# Antibody substitutions at the surface of an NlpC/P60 domain-containing protein

Target, an NlpC/P60 domain-containing protein from Alphaproteobacteria: MTGRCCLSEEDCMSSINTHVLTLAEGWIGTPYRHQASTKGVGCDCLGLVRGIWRELYGQEPEVTPAYAPDWAERSGEDRLIEAAGRHFTLIDSLGEALPGDLLVFRFRAHYAAKHLGLLAADQHFIHAYEQAAVVRSALVPAWQRRVAGVYRFPEK

Starting antibody Fv: VH: QVQLVQSGAEVKKPGSSVKVSCKASGYTFTDYYMNWVRQAPGQGLEWMGWITPESGLTYYNPKFKGRVTITADKSTSTAYMELSSLRSEDTAVYYCARGDVDRQADYWGQGTTVTVSS VL: DIVMTQSPDSLAVSLGERATINCRSSQSLLQSNGTNAVEWYQQKPGQPPKLLIYKASTRFSGVPDRFSGSGSGTDFTLTISSLQAEDVAVYYCFHDKSSPTTFGGGTKVEIK

Computed backbone of the complex, before any changes:
Amino acid sequence: MTGRCCLSEEDCMSSINTHVLTLAEGWIGTPYRHQASTKGVGCDCLGLVRGIWRELYGQEPEVTPAYAPDWAERSGEDRLIEAAGRHFTLIDSLGEALPGDLLVFRFRAHYAAKHLGLLAADQHFIHAYEQAAVVRSALVPAWQRRVAGVYRFPEK
Amino acid sequence: QVQLVQSGAEVKKPGSSVKVSCKASGYTFTDYYMNWVRQAPGQGLEWMGWITPESGLTYYNPKFKGRVTITADKSTSTAYMELSSLRSEDTAVYYCARGDVDRQADYWGQGTTVTVSS
Amino acid sequence: DIVMTQSPDSLAVSLGERATINCRSSQSLLQSNGTNAVEWYQQKPGQPPKLLIYKASTRFSGVPDRFSGSGSGTDFTLTISSLQAEDVAVYYCFHDKSSPTTFGGGTKVEIK
């Protein structure tokens, strides 16, 4: 890091990343519900990201069809990675990720990605945890090893 | 018969670079991640970083900030670690080690001795 | 960074006797899923390390029953219930709780 995180001269994070993180924190506690995307009422992992996108840009990046809870694996396509590539900026290294960046997870290295979260401060991430709610979890090495891609929200 | 075979020993001058290879066999290379770990003479083990060969995504120990580059070639099932701006304290045995989501390093290469003469 | 402190630095044990190696972490290694992010490695002279134990107490494939891991939170133990000649090695604990992942300083086990 060439900048100084705590100094006013140069921010360590982009303004879009700070905004994303603030919005994501507002979703904490939203119950998990498949295909939902309503703050405080229900969302799944994709619904969290869709909700943040709507709050940032006023509309969703694309229409999301109905899907089963294991939708990414059932298709055999890497739909999450493909969608992220269409709408977000790729970050090449996890060590270069900043709070507010989108994390795309796989549970096995060669399988389609099936989970999403937003990187937070102190090596944590915010995600909609199945059978629970939007929570802040530690991004422990086991989770880090599941990261299949790191993406940054585009500037407005 | 998981096997990780590393390139041979190297003697380097301070300020130069070294690139160590690690050829994997006996498993599907892209199903696992690859660590690099080093051990200075008479010292303990120090983690350097990892790569997920399928995506190319890396993570580096900040101690090596900007000096280490880890890559993988899926077509040859080979991982590489390059350490630049070598110093005498970089004299060590360098290991590659395969890992998965539950275990950091279940199988290790034989090690590559890098000697940096002062 | 989480510091892993091993004790003792070296240990001499008679063949067939129990060897006990301790590892203390500067922070809790207990994860939200109830497992501890601790691994144990064995390194024999002139050889690369080998994985013995992961998740604090799970033996890796092919590891003899005489090796066991225990503990939770910040205090962990590797036990060799009946030391064999082939167990002469340096043993390292390792945490997988946060990045960077770090090793303990090692414990050298020798035959008395």

The site comprised target residues 91–95, a loop around Arg108, and the stretch from Val140 to Val150, whose helix carries Pro141, Gln144, Arg145 and Arg146. At the start, CDR-H2 lay against Ser93 and Leu94, while CDR-H1, CDR-H3 and CDR-L3 converged on the helix.

Numbering is sequential along each chain. Antibody residues are marked VH or VL, and unmarked residues belong to the target. All structures and outcomes were computed predictions, not laboratory measurements. Each design was made from and compared with the working design, the best one up to that point.

## The Gln144 region and the CDR-H2 edge

The design combining VH Y59I and VL S99R was predicted to bind far worse. VH Tyr59 had packed against Leu94 and Gly95, and VL Ser99 had hydrogen-bonded to Gln144. No reliable pose emerged, but losing an aromatic face and bringing a long cation near an arginine-bearing helix were both plausible costs.

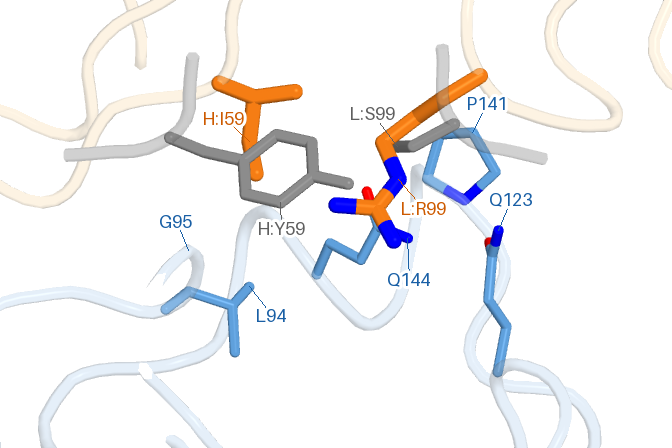
VL S99R and VH Y59I near Leu94, Gly95, Pro141 and Gln144, with old side chains in gray, new ones in orange and target residues in blue. The close-ups each come from a single predicted structure, whose polar contacts are dashed; only those that persist from model to model count as bonds in the text.

VH D31R with VL S99K was also predicted to bind far worse. VH Asp31 had packed and hydrogen-bonded against His110, and the new contacts could not be placed with confidence. Both substitutions added positive charge, which may have suited this arginine-rich site poorly.

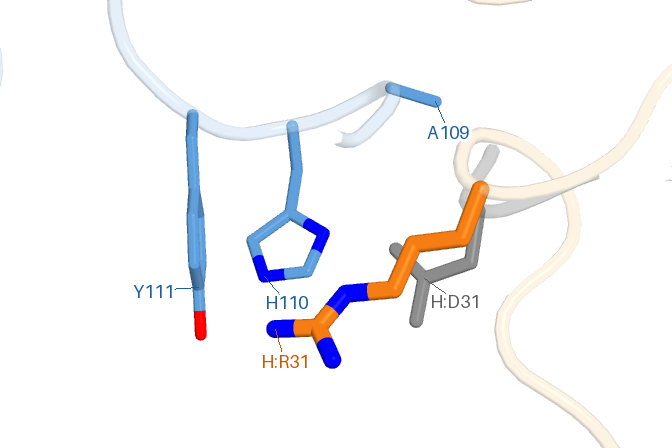
VH D31R near Ala109, His110 and Tyr111, overlaid on the earlier design's pose.

With VH S55T and VH T58I, the design was predicted to bind worse. VH Ser55 had only grazed Ala148, whereas VH Thr58 had hydrogen-bonded to Ser93 and to the Leu94 backbone. Isoleucine lacks threonine's hydroxyl, a possible cause, though the pose was too uncertain to confirm it.

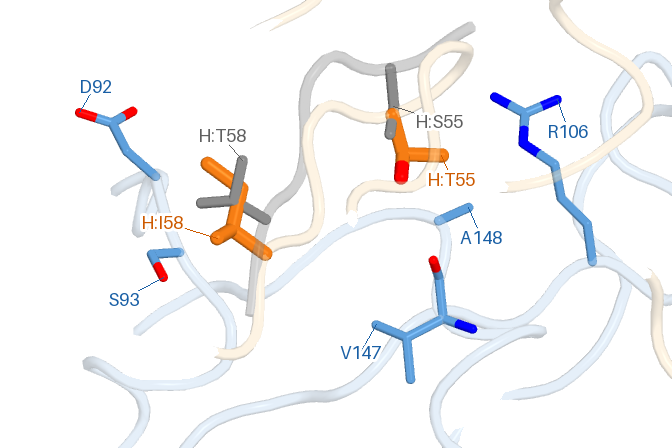
VH T58I and VH S55T near Asp92, Ser93 and Ala148, overlaid on the earlier design's pose.

## The Arg145 helix and the Arg108 loop

VH Q104F together with VL S32D was predicted to bind far better, and this became the working design. VH Gln104 gave up its hydrogen bond to Arg145, and neither new side chain held a steady target contact. Elsewhere, VH Asp100 gained a salt bridge to Arg108. The benefit may have been indirect, through CDR-H3 conformation or a more negative overall charge, and could not be assigned to either substitution.

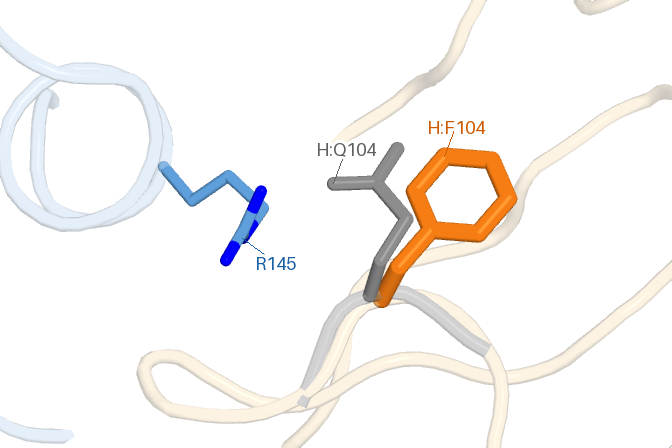
VH Q104F beside Arg145.

The pairing of VH S55A and VL D96Y was predicted to bind far worse. VL Asp96 had packed on Pro141 and formed a salt bridge with Arg145, which a neutral tyrosine cannot do. That loss seemed more consequential than the change at the lightly engaged VH Ser55, although no dependable pose was obtained.

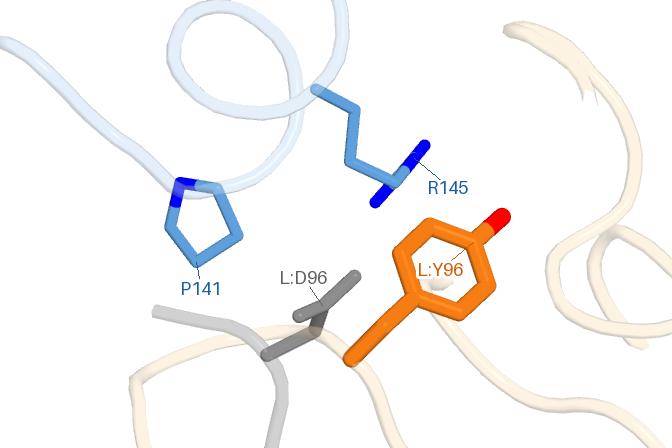
VL D96Y beside Pro141 and Arg145.

A design carrying VH D100A and VL S98F was predicted to bind worse. VH Ala100 kept the backbone hydrogen bond to Arg145 but lost the salt bridge to Arg108. VL Ser98 had only brushed Pro141, whereas phenylalanine packed on Gln123. VL Ser99 also gained a backbone hydrogen bond to Gln123, and VH Ser55 packed on Ala148, but these gains apparently did not repay the lost charge pair.

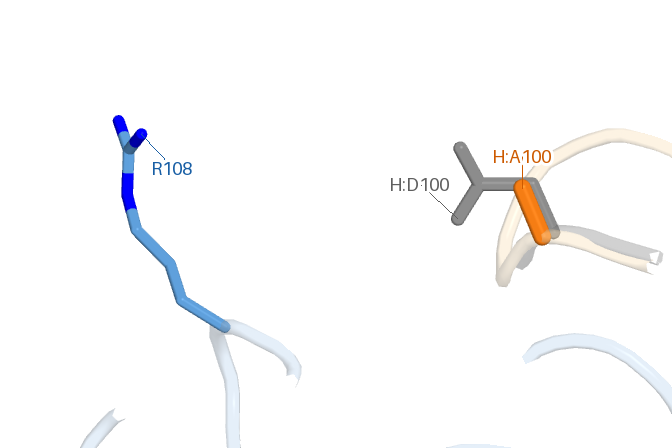
VH D100A beside Arg108.

VH Y59N plus VH V101I was likewise predicted to bind worse. VH Asn59 hydrogen-bonded to Gln144 but gave up the tyrosine's packing on Leu94, Gly95 and Gln144. VH Ile101 still packed on Arg146 and reached Phe107, yet lost the backbone hydrogen bond that valine had made to Arg145. Hydrogen bonds from VH Thr58 to Ser93 and from VH Asp100 to Arg145 also disappeared, suggesting that both loops sat less well.

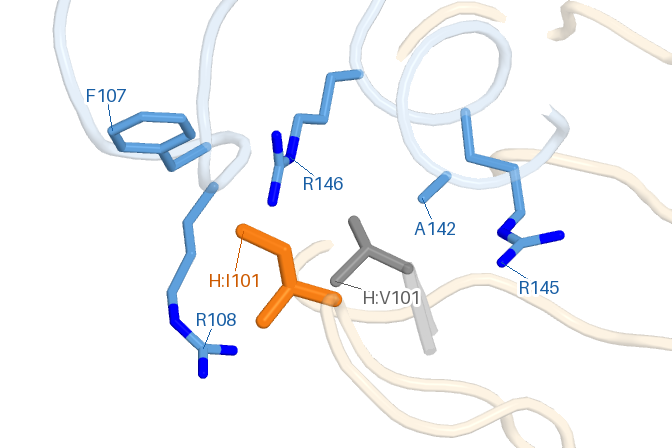
VH V101I among Phe107, Arg108, Arg145 and Arg146.

## The Ala148 strand and the neighboring arginines

The substitutions VH S55L and VL S98Q gave a design predicted to bind worse. Leucine packed on Ala148, which serine had only grazed, while glutamine remained as marginal to Pro141 as the serine it replaced. The contacts did not explain the decline.

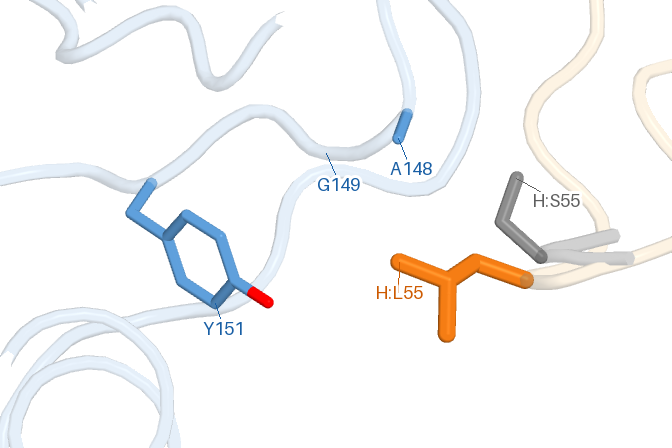
VH S55L near Ala148, Gly149 and Tyr151.

VH T52N with VL T58N was predicted to bind better and was carried into the working design. The light touch at VH position 52 shifted from Arg145 and Val147 to Val147 and Ala148, and VL position 58 had no steady contact before or after. VH Ser55 now packed on Ala148, and VH Thr58 added backbone pairing with Asp92, although VH Asp100 lost its backbone hydrogen bond to Arg145. A better-seated CDR-H2 was a plausible explanation, but neither substitution was tested alone.

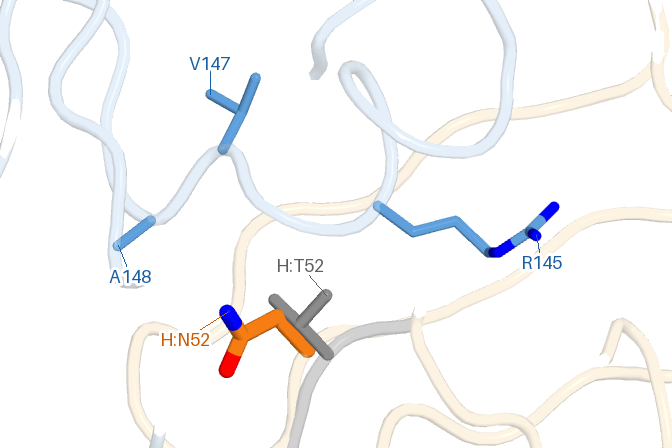
VH T52N near Arg145, Val147 and Ala148.

The design with VH Y33G and VH R103G was predicted to bind about as well as the working design, and was not adopted. VH Tyr33 had packed on and hydrogen-bonded to Arg145, whereas glycine merely approached Arg108. VH Thr58, VH Tyr59 and VH Val101 also lost contacts. VH Arg103 had lain at the edge of Arg145, so removing its positive charge may have offset these losses.

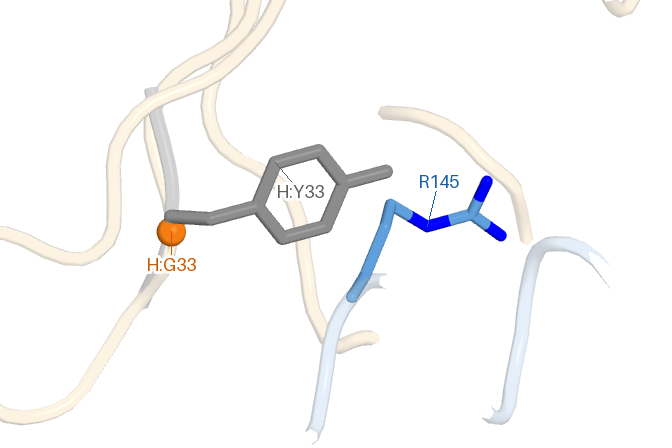
VH Y33G beside Arg145.

When VH N52Q was combined with VH V101R, the design was predicted to bind worse. VH Gln52 grazed Val147 but no longer Ala148. VH Arg101 still packed on Arg146, but brought like charges together and lost the backbone hydrogen bond to Arg145. The salt bridge from VH Asp100 to Arg108 also broke. As with isoleucine, a side chain larger than valine may have displaced CDR-H3, here with repulsion added.

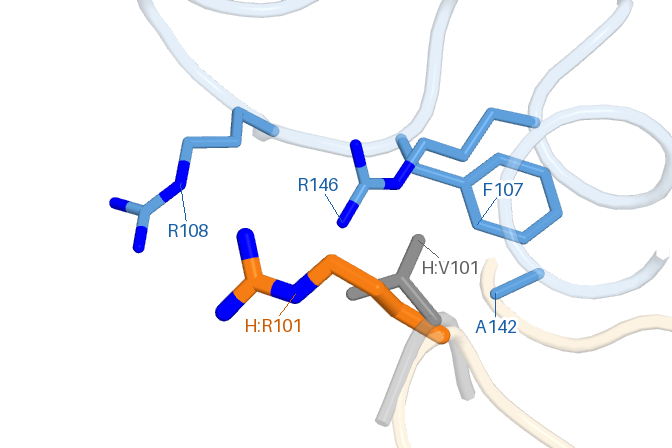
VH V101R among Phe107, Arg108 and Arg146.

## The Asp92–Leu94 segment and the CDR-L3 contact

VH W50S with VH T58L was predicted to bind far worse. VH Trp50 had spanned Leu94, Gln144 and Arg145, while VH Thr58 had hydrogen-bonded along Asp92 to Leu94. The new pose was unresolved, but serine could hardly fill the indole's space, and leucine had no hydroxyl to offer Ser93.

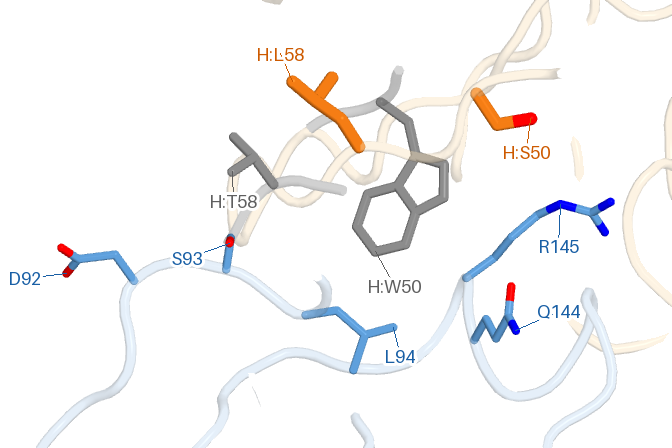
VH T58L and VH W50S near Asp92, Ser93, Leu94, Gln144 and Arg145.

The combination of VH T58N and VL D96A was predicted to bind worse. VH Asn58 preserved the threonine's hydrogen bonds and added packing on Ser93. VH Lys65 gained a salt bridge to Glu96, and VH Asp100 regained its backbone bond to Arg145. VL Ala96, however, made only glancing contact with Pro141 and Arg145, leaving the lost aspartate salt bridge as the likelier cause.

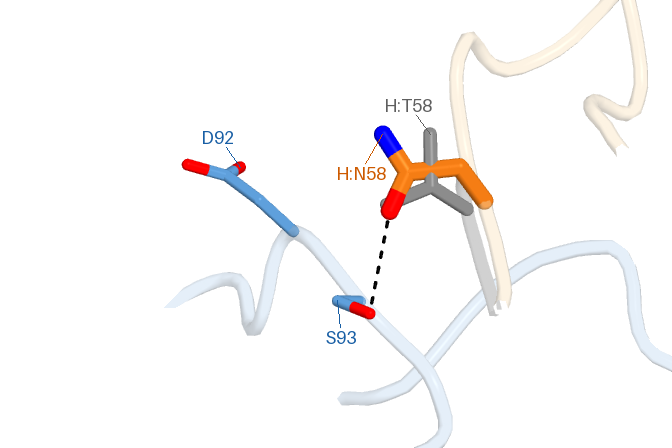
VH T58N beside Asp92 and Ser93.

A design bearing VH T58H and VL D96Y was predicted to bind far worse. Histidine kept the backbone pairing, packed on Asp92 and Ser93, and hydrogen-bonded to the Asp92 backbone, but lost the bonds to Ser93. VL Tyr96 only skimmed Pro141 and Arg145, and VH Tyr33 shifted its hydrogen bond to the Arg145 backbone. Extra packing by VH Leu57 apparently could not compensate.

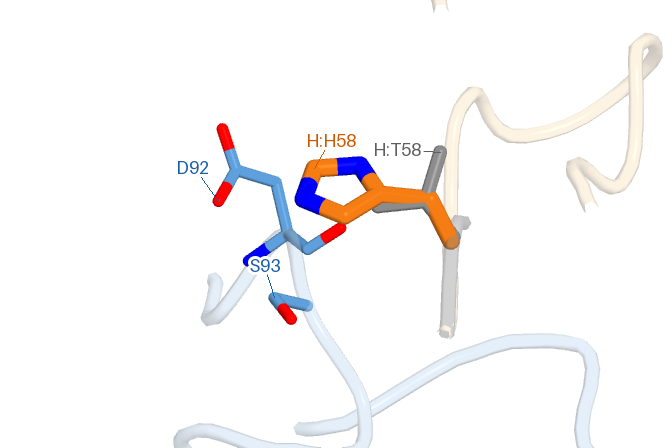
VH T58H beside Asp92 and Ser93.

VL D96W with VL K97M was predicted to bind far worse as well. Tryptophan packed on Pro141 without replacing the salt bridge, while methionine kept the lysine's faint contact with Pro141 but not with Val140. VH Trp50 lost its packing on Gln144 and Arg145, and VH Tyr33 turned to the backbone of Arg145 and Arg146. This suggested that a bulky neutral residue disturbed the group around Arg145.

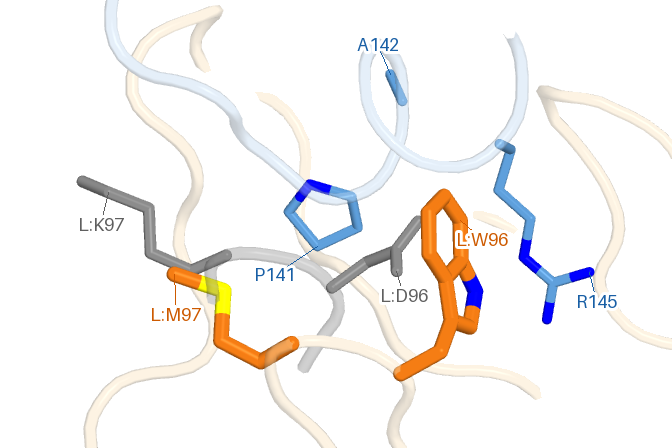
VL D96W and VL K97M near Pro141, Ala142 and Arg145.

With VH T58K and VH F104Y, the design was predicted to bind far worse. Lysine packed on Ser93 and kept the backbone pairing with Leu94, but lost the hydrogen bonds to Asp92 and Ser93. VH Tyr104, like phenylalanine, stayed at the margin of Arg145. VH Leu57 gained packing on Asp92, but VH Tyr59, VH Asp100 and VH Val101 lost contacts with Gln144, Arg108 and Arg145, respectively, consistent with a wider shift of the interface.

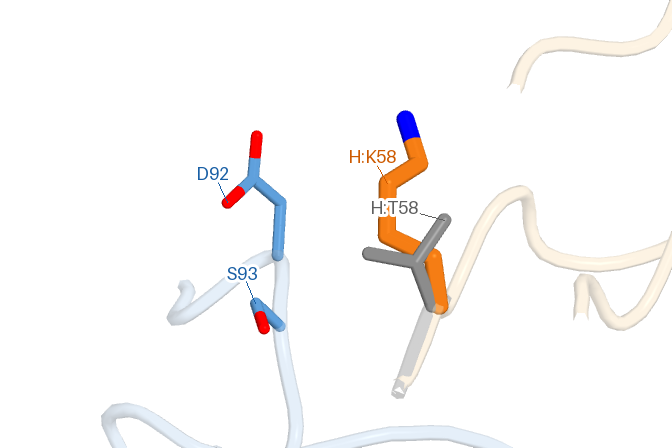
VH T58K beside Asp92 and Ser93.

## The complete interface

The best design carried VH T52N, VH Q104F, VL S32D and VL T58N. It was predicted to bind far better than the starting antibody, with a confidently modelled interface.

Final sequence: VH: QVQLVQSGAEVKKPGSSVKVSCKASGYTFTDYYMNWVRQAPGQGLEWMGWINPESGLTYYNPKFKGRVTITADKSTSTAYMELSSLRSEDTAVYYCARGDVDRFADYWGQGTTVTVSS VL: DIVMTQSPDSLAVSLGERATINCRSSQSLLQDNGTNAVEWYQQKPGQPPKLLIYKASNRFSGVPDRFSGSGSGTDFTLTISSLQAEDVAVYYCFHDKSSPTTFGGGTKVEIK

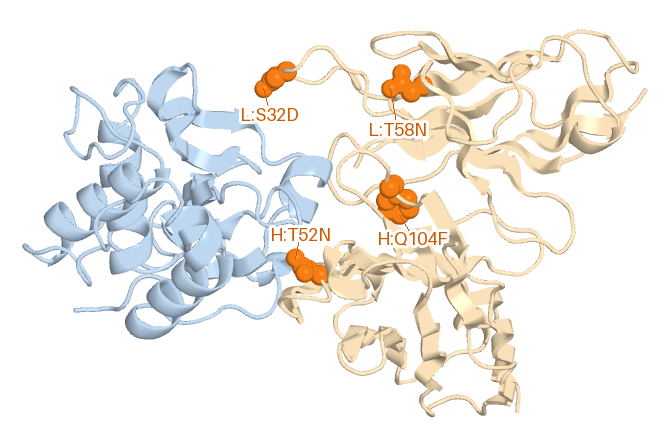
The final complex, with the target in pale blue, the antibody in pale orange and side chains that differ from the start as orange spheres.

The predictions favored acidic partners for the target's arginines: VL Asp96 for Arg145 and VH Asp100 for Arg108. Every design that replaced either was predicted to bind worse. They also favored broad aromatics at VH Trp50 and VH Tyr59, covering Leu94 and Gln144, and a compact hydrophobic VH Val101 against Arg146. VH Tyr33 contacted Arg145 but was dispensable when VH Arg103 was removed with it.

Along the edge of the site, the predictions favored small polar residues: VH Thr58 against Asp92 to Leu94, VH Ser55 hydrogen-bonded to the Ala148 backbone, and VL Ser99 at Gln144. VH Leu57 and VL Thr101 supplied packing on Val147 and Val150, and on Pro141, respectively. The favorable substitutions made little direct contact and appeared to act by settling their neighbors.

The changes to avoid, according to the predictions, were added positive charge near the target's arginines, neutral and especially aromatic residues at VL position 96, and bulky or nonpolar residues at VH position 58. Because all substitutions came in pairs, each of these preferences remained an inference.